Client: A glutamate juts from a helix of my target, an EAL domain-containing protein from the Enterobacter cloacae complex, beside a stretch of hydrophobic side chains. My binder is a nanobody.

Target: MDVFNALLKREIFPAYQIITDENKKGVGFEILLRWNKNGKIIKPAHFLTGVKNRELWLNITALVLHAAVSGINKYNGKYYFSVNIPPELAAGNALPEMAKKAIKMLLKPQWAGNLVFEFAEDIDVTKDKTIPETMRRLRSTGCRLFLDDCFSSHQTMFPVRQVHFDGLKLDRDIVGKFVANDNDYKLIKAIQIYSDMTGSECIAEGVDSEEKFEKLVALGVKSFQGYYLSHAVKEEELDRMVRLFS

Starting nanobody: QVQLVETGGGLVQPGGSLRLSCAASGFTSSYDRIGWARQVPGKGLEWVSYIILDIYESYQSSVKGRFTISRDNAKSTVYLQMNSLKPEDTAVYYCARIIYSSSGGGSSIALDYWGQGTQVTVSS

Co-folded model of the target and the binder:
């Protein structure tokens, strides 16, 4: 089990991608994983795709939750930190219990809302009715939930009918195409209006140009990440990112 | 250098309690999987419990609800609180770093580092 051993040897580590507001001021970070395998940096698509092992996912989730709490404490609750939750952990008691323990590590309990859990849009909340209960228990700890991959090529916003999300993340595919595709433009406008009506935040990912950034701002989108702003950085670069986007 | 030192074993009556301590030094990572394994008489080595970053705890099914693992990072110490002890808990308990080896049709564990062990005896 190469990935388990990589965790034990600290070869797998968190990286951080800044999220900004419409004025390019930092508001949070998404925690991503990297594997330094013999000097080569490998991204999750190359070592986590197809992994179904629940114990491995629990170990990875403990790592990223610890990184999130450390970041929240380091910057005195000024930034939120989001972690990605695999489908294997979307049901049951483990994730809410881990969240409670992570929140106890916060220097101030009121910073719990800076711990954000991202769930992929393809989570089937109707097939396993315990998933909405798990999300409700997770929210009861004080943390926030984001729905990821909104308007990806194979998904439809269905989970918002069952669970309230504090943020809706626009997939990089629709963000990549909306300037030239009027239907995609209108879908982004519609979800921004929906977000306003429900007290959710719309977050654009994959923003790779000034033109996309400016047009998304004009549409009312309030949060942004992508190469136009920054790529993911190692922990030792966090102070620089905070200063750069202040 | 990694060192693990177990203390707290002893003789106890069924239903009693013990607290094992593992002083750890030389570990550089807070997310190392540190925990407890035991050598039951006449049987092989089996894992008991481990803790990662104070966020995730895992327990063998036979001890879940009775044993509690915890760590004190300021003292570099991992604890195993053992309650409602049974004669079948009699074993030499080792503090160890646990790694997984998934092979064939089941999970297996191996120990990367371990101490000398502490005897726990549960008998009337």
């Amino acid at each position: 089990m190469d990935v388990f051993n990589a965790l034990l040897k600290r070869e797998i580590f968190p990286a951080y991608q800044i999220i900004t507001d419409e004025n390019k001021k930092g508001v949070g970070f998404e925690i991503l994983l990297r594997w330094n395998k013999n000097g080569k940096i490998i991204k999750p698509a190359h070592f986590l795709t197809g992994v179904k092992n629940r114990e491995l996912w629990l170990n990875i989730t403990a790592l990223v939750l610890h990184a999130a709490v450390s970041g929240i404490n380091k910057y005195n609750g000024k930034y939120y930190f989001s972690v990605n939750i695999p489908p294997e952990l979307a049901a049951g008691n483990a994730l809410p219990e881990m969240a409670k323990k992570a929140i106890k590590m916060l220097l101030k309990p009121q910073w719990a809302g800076n711990l954000v859990f991202e769930f992929a849009e393809d989570i089937d909340v109707t097939k396993d009715k315990t998933i909405p209960e798990t999300m409700r228990r997770l929210r009861s700890t004080g943390c926030r939930l984001f729905l990821d991959d909104c308007f990806s090529s194979h998904q439809t916003m269905f989970p918002v009918r069952q669970v309230h999300f504090d943020g809706l993340k626009l997939d990089r595919d629709i963000v990549g195409k909306f300037v030239a595709n009027d239907n995609d433009y209108k879908l982004i406008k519609a979800i921004q209006i929906y977000s306003d009506m429900t007290g959710s935040e719309c977050i654009a990912e994959g923003v790779d140009s000034e033109e996309k950034f400016e047009k998304l701002v004009a549409l009312g989108v309030k949060s942004f990440q992508g190469y136009y702003l920054s790529h993911a950085v190692k922990e030792e670069e966090l102070d620089r990112m905070v200063r750069l986007f202040s | 250098q990694v060192q693990l030192v177990e203390t707290g074993g002893g003789l106890v009556q069924p239903g009693g309690s013990l607290r094992l301590s593992c002083a750890a030094s030389g570990f550089t990572s807070s997310y190392d999987r540190i925990g407890w394994a035991r050598q039951v008489p006449g049987k092989g080595l089996e894992w008991v419990s481990y803790i990662i970053l104070d966020i995730y705890e895992s327990y063998q099914s036979s001890v879940k609800g009775r044993f509690t693992i915890s760590r004190d990072n300021a003292k570099s110490t991992v604890y195993l609180q053992m309650n409602s002890l049974k004669p079948e808990d009699t074993a030499v308990y080792y503090c160890a770093r646990i790694i997984y080896s998934s092979s064939g049709g089941g999970s297996s564990i191996a120990l990367d580092y371990w101490g000398q062990g502490t005897q726990v005896t549960v008998s009337s």

Consultant: Every structure and outcome here comes from computational prediction rather than measurement. Numbering runs sequentially along each chain, without an antibody scheme. Each trial makes replacements in the template, the best nanobody so far.

Client: What is the effect of S29V+Y31Q+Y56M? Ser29 and Tyr31 touch target Arg10, while Tyr56 hydrogen-bonds to that glutamate, Glu55.

Consultant: Unfavourable: predicted binding suffers. Met56 retains the tyrosine's packing against target Leu58 and Met98 but loses the hydrogen bond, and positions 29 and 31 disengage. Either loss could matter.

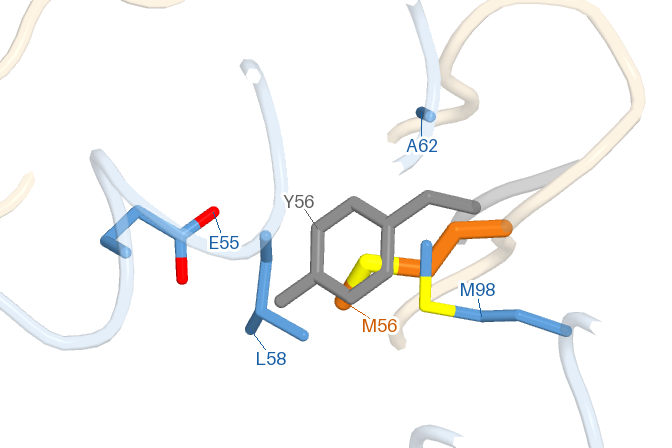
Y56M, with the old side chain gray, the new one orange, and target Glu55, Leu58, Ala62 and Met98 blue. Only one of the repeated predictions is pictured each time, with dashes for its possible hydrogen bonds; the text goes by what most predictions agree on, which may be fewer bonds.

Client: What follows from Y31W+R97F? Tyr31 lies against target Arg10 and Leu63, Arg97 against target Leu8.

Consultant: Essentially unaltered binding is predicted. Neither new ring finds a steady partner, though Arg33 gains target Leu7 and Leu53 gains target Leu63, perhaps compensating.

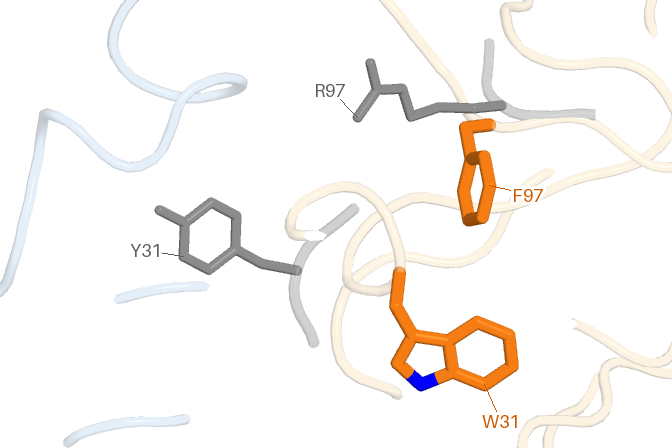
Y31W+R97F, with the old binder laid onto the new pose.

Client: Is S29L+I99V+Y100S predicted to be stronger? The old residues touch target Arg10, Leu8, and Phe4 plus Glu55, respectively.

Consultant: No, computed as equivalent. Val99 still reaches target Leu8, while Leu29 and Ser100 lose contact, suggesting those interactions are dispensable in this template.

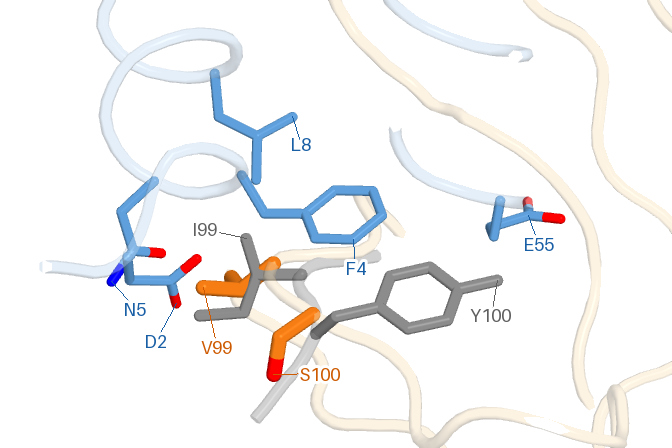
Y100S+I99V beside target Phe4, Leu8 and Glu55.

Client: Characterise L53G+E57T+I99V. Leu53 touches target His66, Glu57 forms a salt bridge with target Lys101, and Ile99 meets target Leu8.

Consultant: Neutral: modelled binding hardly changes. The pose shifts, Gly53 disengages, the bridge disappears and Val99 meets target Phe4. Target Glu55 trades its hydrogen bond with binder Tyr56 for a salt bridge with binder Arg33, possibly offsetting the losses.

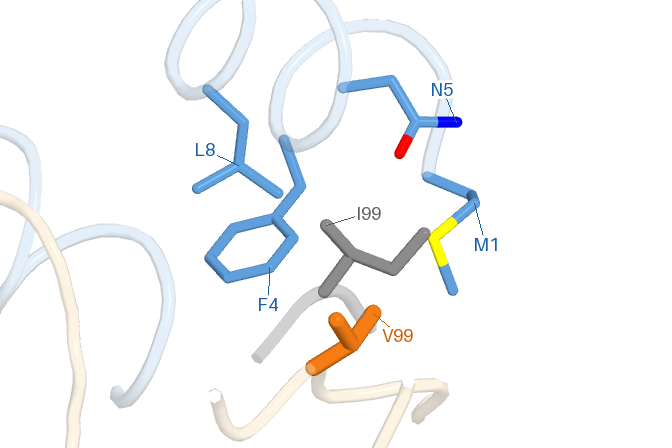
I99V near target Phe4 and Leu8.

Client: Summarise I52F+L53H+R97V. Ile52 rests on target Asn59 and Ala62, Leu53 on target His66, Arg97 on target Leu8.

Consultant: Enhanced predicted binding, so this becomes the template. Phe52 keeps target Asn59, Val97 keeps target Leu8, and His53 spans target Ala62, Leu63 and His66. Binder Tyr50 gains a hydrogen bond to target Asn59. The rings may cover the helix better, although no replacement is isolated.

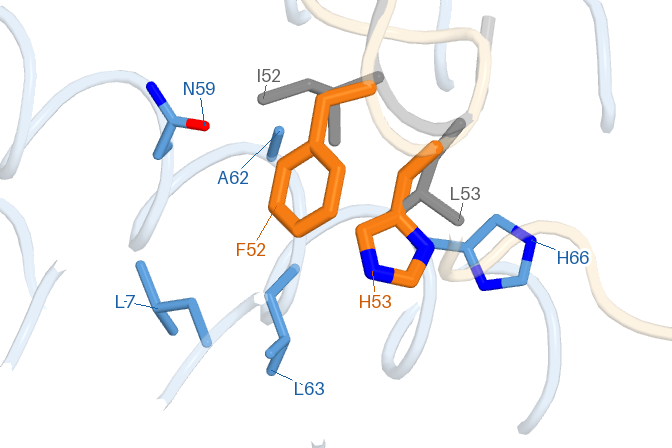
L53H+I52F against target Asn59, Ala62, Leu63 and His66.

Client: Is S30P+Y50F+Y100H predicted to be a stronger binder? Ser30 grazes target His66, Tyr50 hydrogen-bonds to target Glu55 and Asn59, and Tyr100 contacts target Phe4 and Asn5.

Consultant: No, it is predicted to be far weaker. Pro30 meets target His66, but His100 makes only glancing contact and Phe50 lacks the bonding hydroxyl. Binder Arg33 and Ser58 also lose hydrogen bonds, suggesting a polar network unravels.

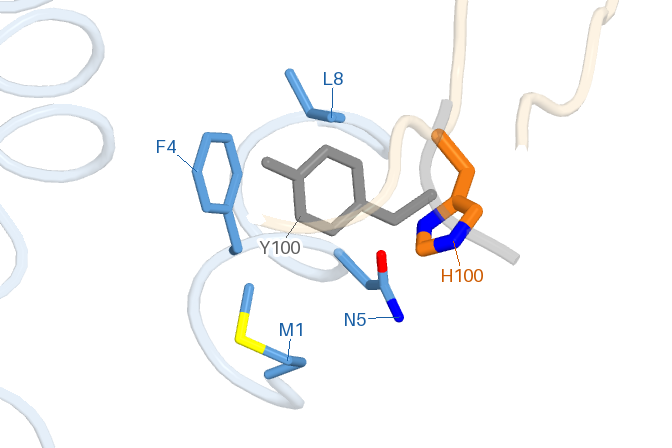
Y100H near target Phe4, Asn5 and Leu8.

Client: What does Y50R+Y56T do? Both tyrosines hydrogen-bond to target Glu55.

Consultant: It is very unfavourable: computed binding suffers greatly. No reliable pose emerges, so contacts cannot explain it, but a charge complementary to the glutamate appears insufficient.

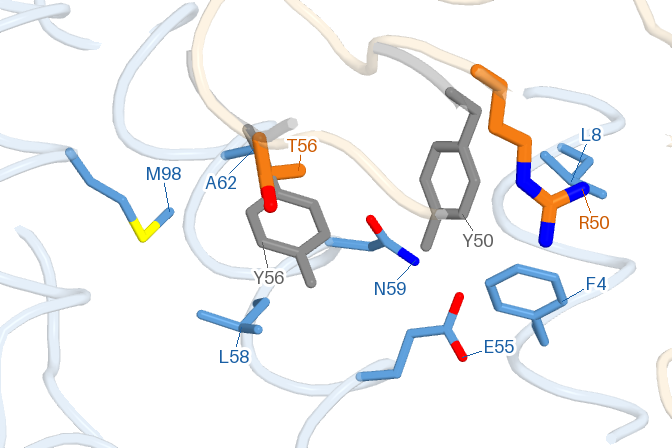
Y56T+Y50R with target Glu55, Leu58, Asn59 and Met98.

Client: And the consequence of Y31A+Y50P+I99S? Tyr31 touches target Arg10, Tyr50 bonds to target Glu55 and Asn59, and Ile99 touches target Leu8.

Consultant: Greatly reduced predicted binding, with no dependable placement. Proline cannot supply the tyrosine's hydrogen bonds and may distort the strand, while the other replacements remove packing surface.

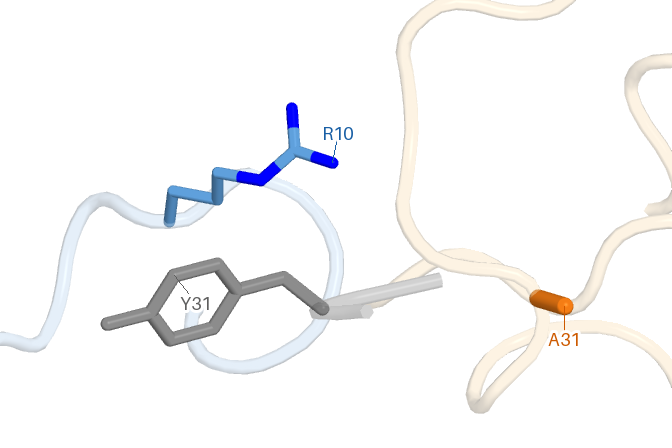
Y31A near target Arg10, with the variant laid onto the template's pose.

Client: Is Y31L+F52N+Y100R expected to be stronger? The current residues contact target Arg10, Asn59, and Phe4 plus Asn5, respectively.

Consultant: No, modelled as weaker. Asn52 hydrogen-bonds to target Asn59 and Arg100 forms a salt bridge with target Glu55, while Leu31 sits free. The new polar pairings may not repay the loss of three aromatic rings.

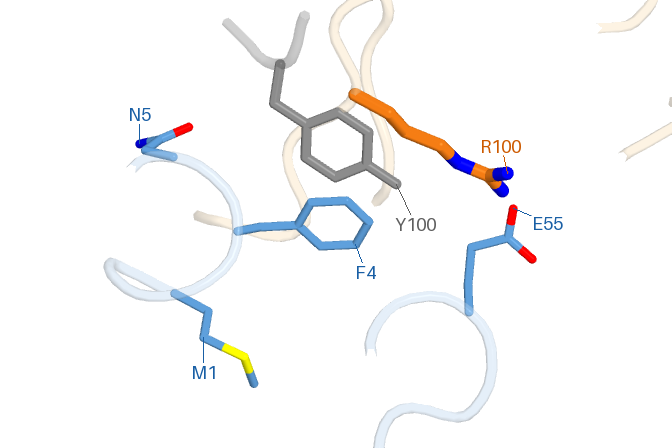
Y100R beside target Phe4, Asn5 and Glu55.

Client: Characterise R33S+Y100F. Both old residues touch target Phe4; Arg33 hydrogen-bonds to target Asn59, and Tyr100's backbone to target Asn5.

Consultant: Neutral: expected binding is about the same. Phe100 keeps the backbone bond, and binder Ser33, Phe52 and Phe100 gather on target Leu8. That repacking may replace what the arginine provides.

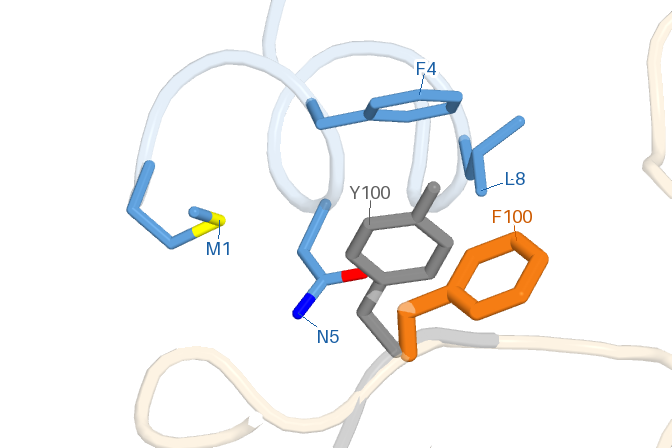
Y100F with target Phe4, Asn5 and Leu8.

Client: Summarise F52L+H53S+D112E. Phe52 touches target Asn59, His53 covers target Ala62, Leu63 and His66, and Asp112 has no stable partner.

Consultant: Reduced binding is predicted. Leu52 meets target Asn59 and Ala62, Ser53 retains only target His66, and Glu112 skims target Arg10. Thinner coverage of the helix is a plausible cause.

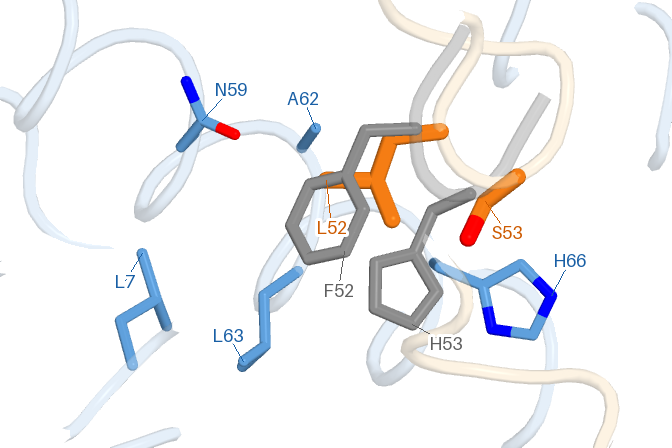
H53S+F52L against target Asn59, Ala62, Leu63 and His66.

Client: Does S30L+F52W+Y56H beat the template? Ser30 brushes target His66, Phe52 touches target Asn59, and Tyr56 contacts target Glu55, Leu58 and Met98.

Consultant: No, its computed binding is much weaker. Leu30 is unengaged, Trp52 adds target Leu7 and Leu8, and His56 still bonds to target Glu55 but misses Met98. Binder Arg33 and Tyr100 lose hydrogen bonds. Crowding by tryptophan or histidine's shorter reach could be responsible.

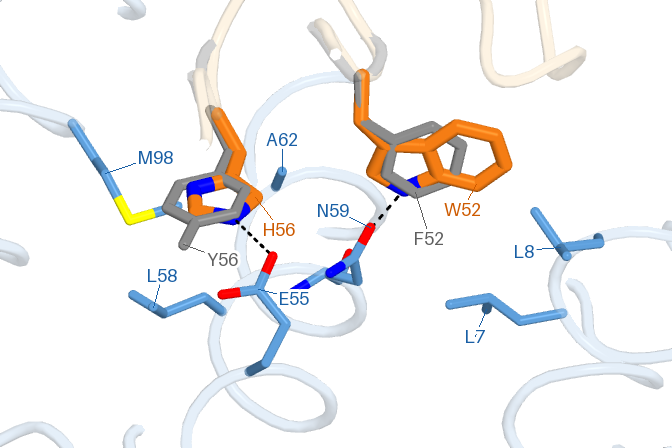
Y56H+F52W among target Leu7, Leu8, Glu55, Asn59 and Met98.

Client: What is the effect of Y31W+Y100L? Tyr31 rests on target Arg10; Tyr100 contacts target Phe4 and Asn5.

Consultant: Favourable: predicted binding improves, and both replacements join the template. Leu100 keeps target Phe4. Trp31 has no lasting contact, but Ser29 now touches target Arg10 and hydrogen-bonds to target Leu8's backbone. The benefit may come indirectly, from how the loops settle.

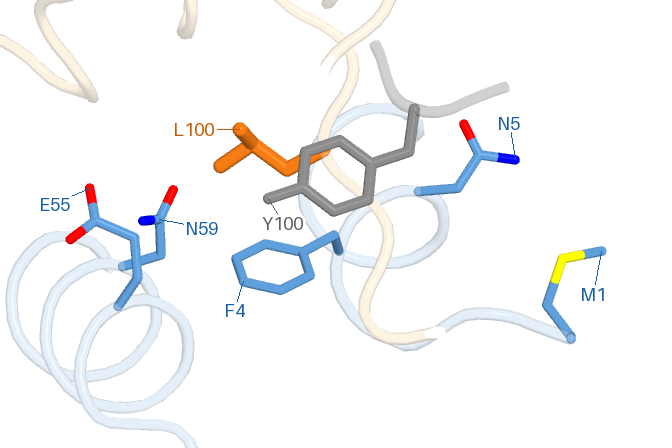
Y100L near target Phe4, Asn5 and Glu55.

Client: Is S29L+H53L+L100S modelled as stronger? Ser29 and Leu100 make the contacts just described, and His53 touches target Leu63 and His66.

Consultant: No, predicted to be weaker. Leu53 preserves both contacts, but Leu29 disengages and Ser100 leaves target Phe4. S29L and serine at 100 are tolerated in the third trial, so their cost, if any, probably depends on context.

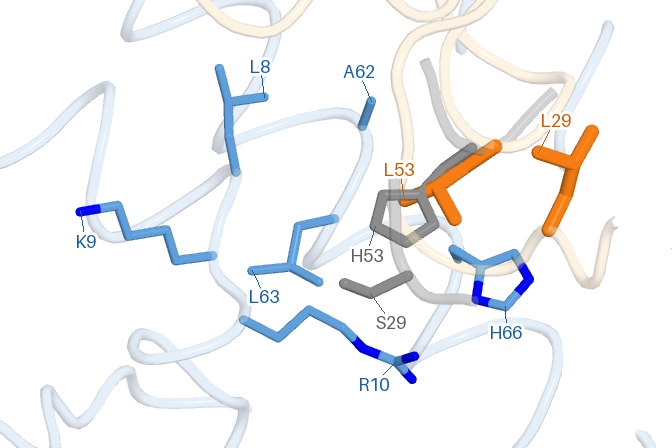
H53L+S29L beside target Leu8, Arg10, Leu63 and His66.

Client: Characterise Y50L+S58R+S102G. Tyr50 and Ser58 hydrogen-bond to target Glu55, Tyr50 also to target Asn59, and Ser102 touches target Phe4.

Consultant: Strongly unfavourable: modelled binding falls steeply. Arg58 forms a salt bridge with target Glu55, but binder Leu50, Gly102 and Ser29 lose their contacts. Again, charge pairing seems unable to replace the network around Tyr50.

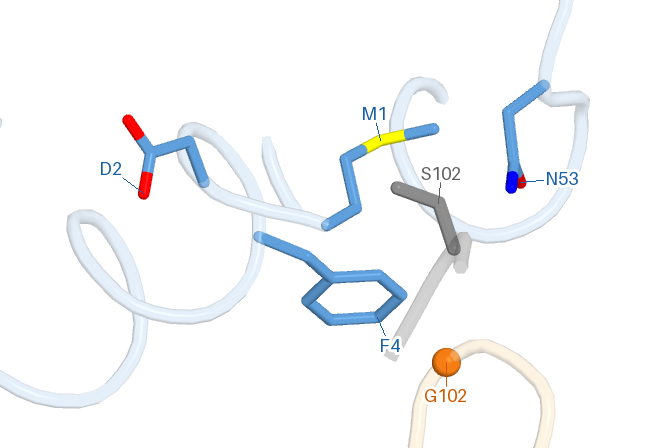
S102G near target Asp2, Phe4 and Asn53.

Client: What follows from D54S+I55V? Asp54 grazes target Lys101, while Ile55 nestles among target Ala62, Leu65, His66, Met98, Ala102 and Met105.

Consultant: Reduced computed binding. Ser54 stays peripheral, and Val55 reaches only target Ala62, Leu65 and Met98. One carbon smaller, valine probably underfills this largely hydrophobic pocket.

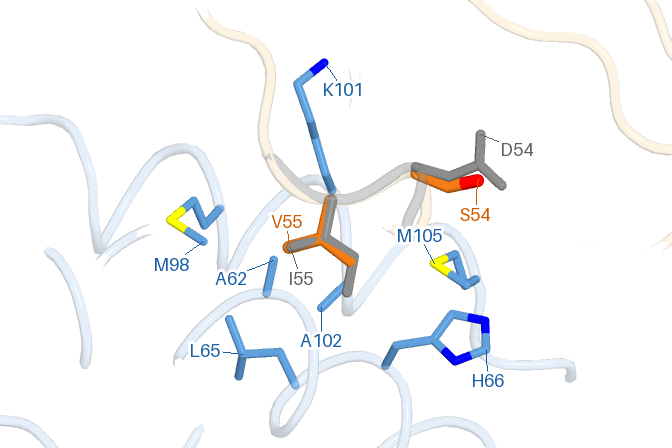
I55V+D54S with target Leu65, His66, Met98, Lys101 and Met105.

Client: Is R33G+F52L+S101D predicted to be a stronger binder? Arg33 contacts target Phe4, Leu8 and Asn59, Phe52 touches target Asn59, and Ser101 skims target Asp2 and Phe4.

Consultant: No, far weaker binding is expected. Without a trustworthy pose, the cause is conjecture: lost packing, a loop loosened by glycine, or repulsion between binder Asp101 and target Asp2.

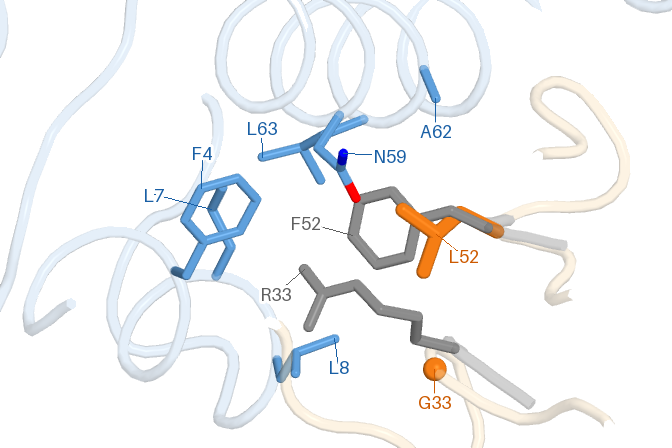
F52L+R33G with target Phe4, Leu8 and Asn59.

Client: Which design ranks highest overall?

Consultant: The one carrying I52F+L53H+R97V and Y31W+Y100L. Its predicted binding is far better than the start's, and its interface is modelled with confidence.

Best nanobody: QVQLVETGGGLVQPGGSLRLSCAASGFTSSWDRIGWARQVPGKGLEWVSYIFHDIYESYQSSVKGRFTISRDNAKSTVYLQMNSLKPEDTAVYYCAVIILSSSGGGSSIALDYWGQGTQVTVSS

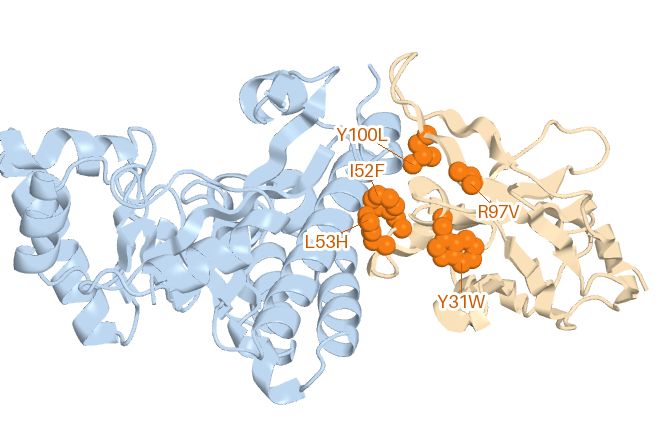
The whole complex, with the target pale blue, the binder pale orange and side chains differing from the start as orange spheres.

Client: So what does this target want from a binder?

Consultant: The predictions favour tyrosines at binder positions 50 and 56, both hydrogen-bonding to target Glu55, with the first also bonding to target Asn59 and the second covering target Leu58 and Met98. Every variant replacing either ranks lower, though always with other replacements present. They also favour Ile55 filling the hydrophobic pocket, moderately sized rings at 52 and 53 along the helix, Leu100 against target Phe4, and a small hydrogen-bonding serine at 29.

They argue against shrinking 55, trading aromatic contacts for salt bridges to target Glu55 and, tentatively, enlarging 52 to tryptophan. Binder positions 31, 97 and 99 appear more accommodating.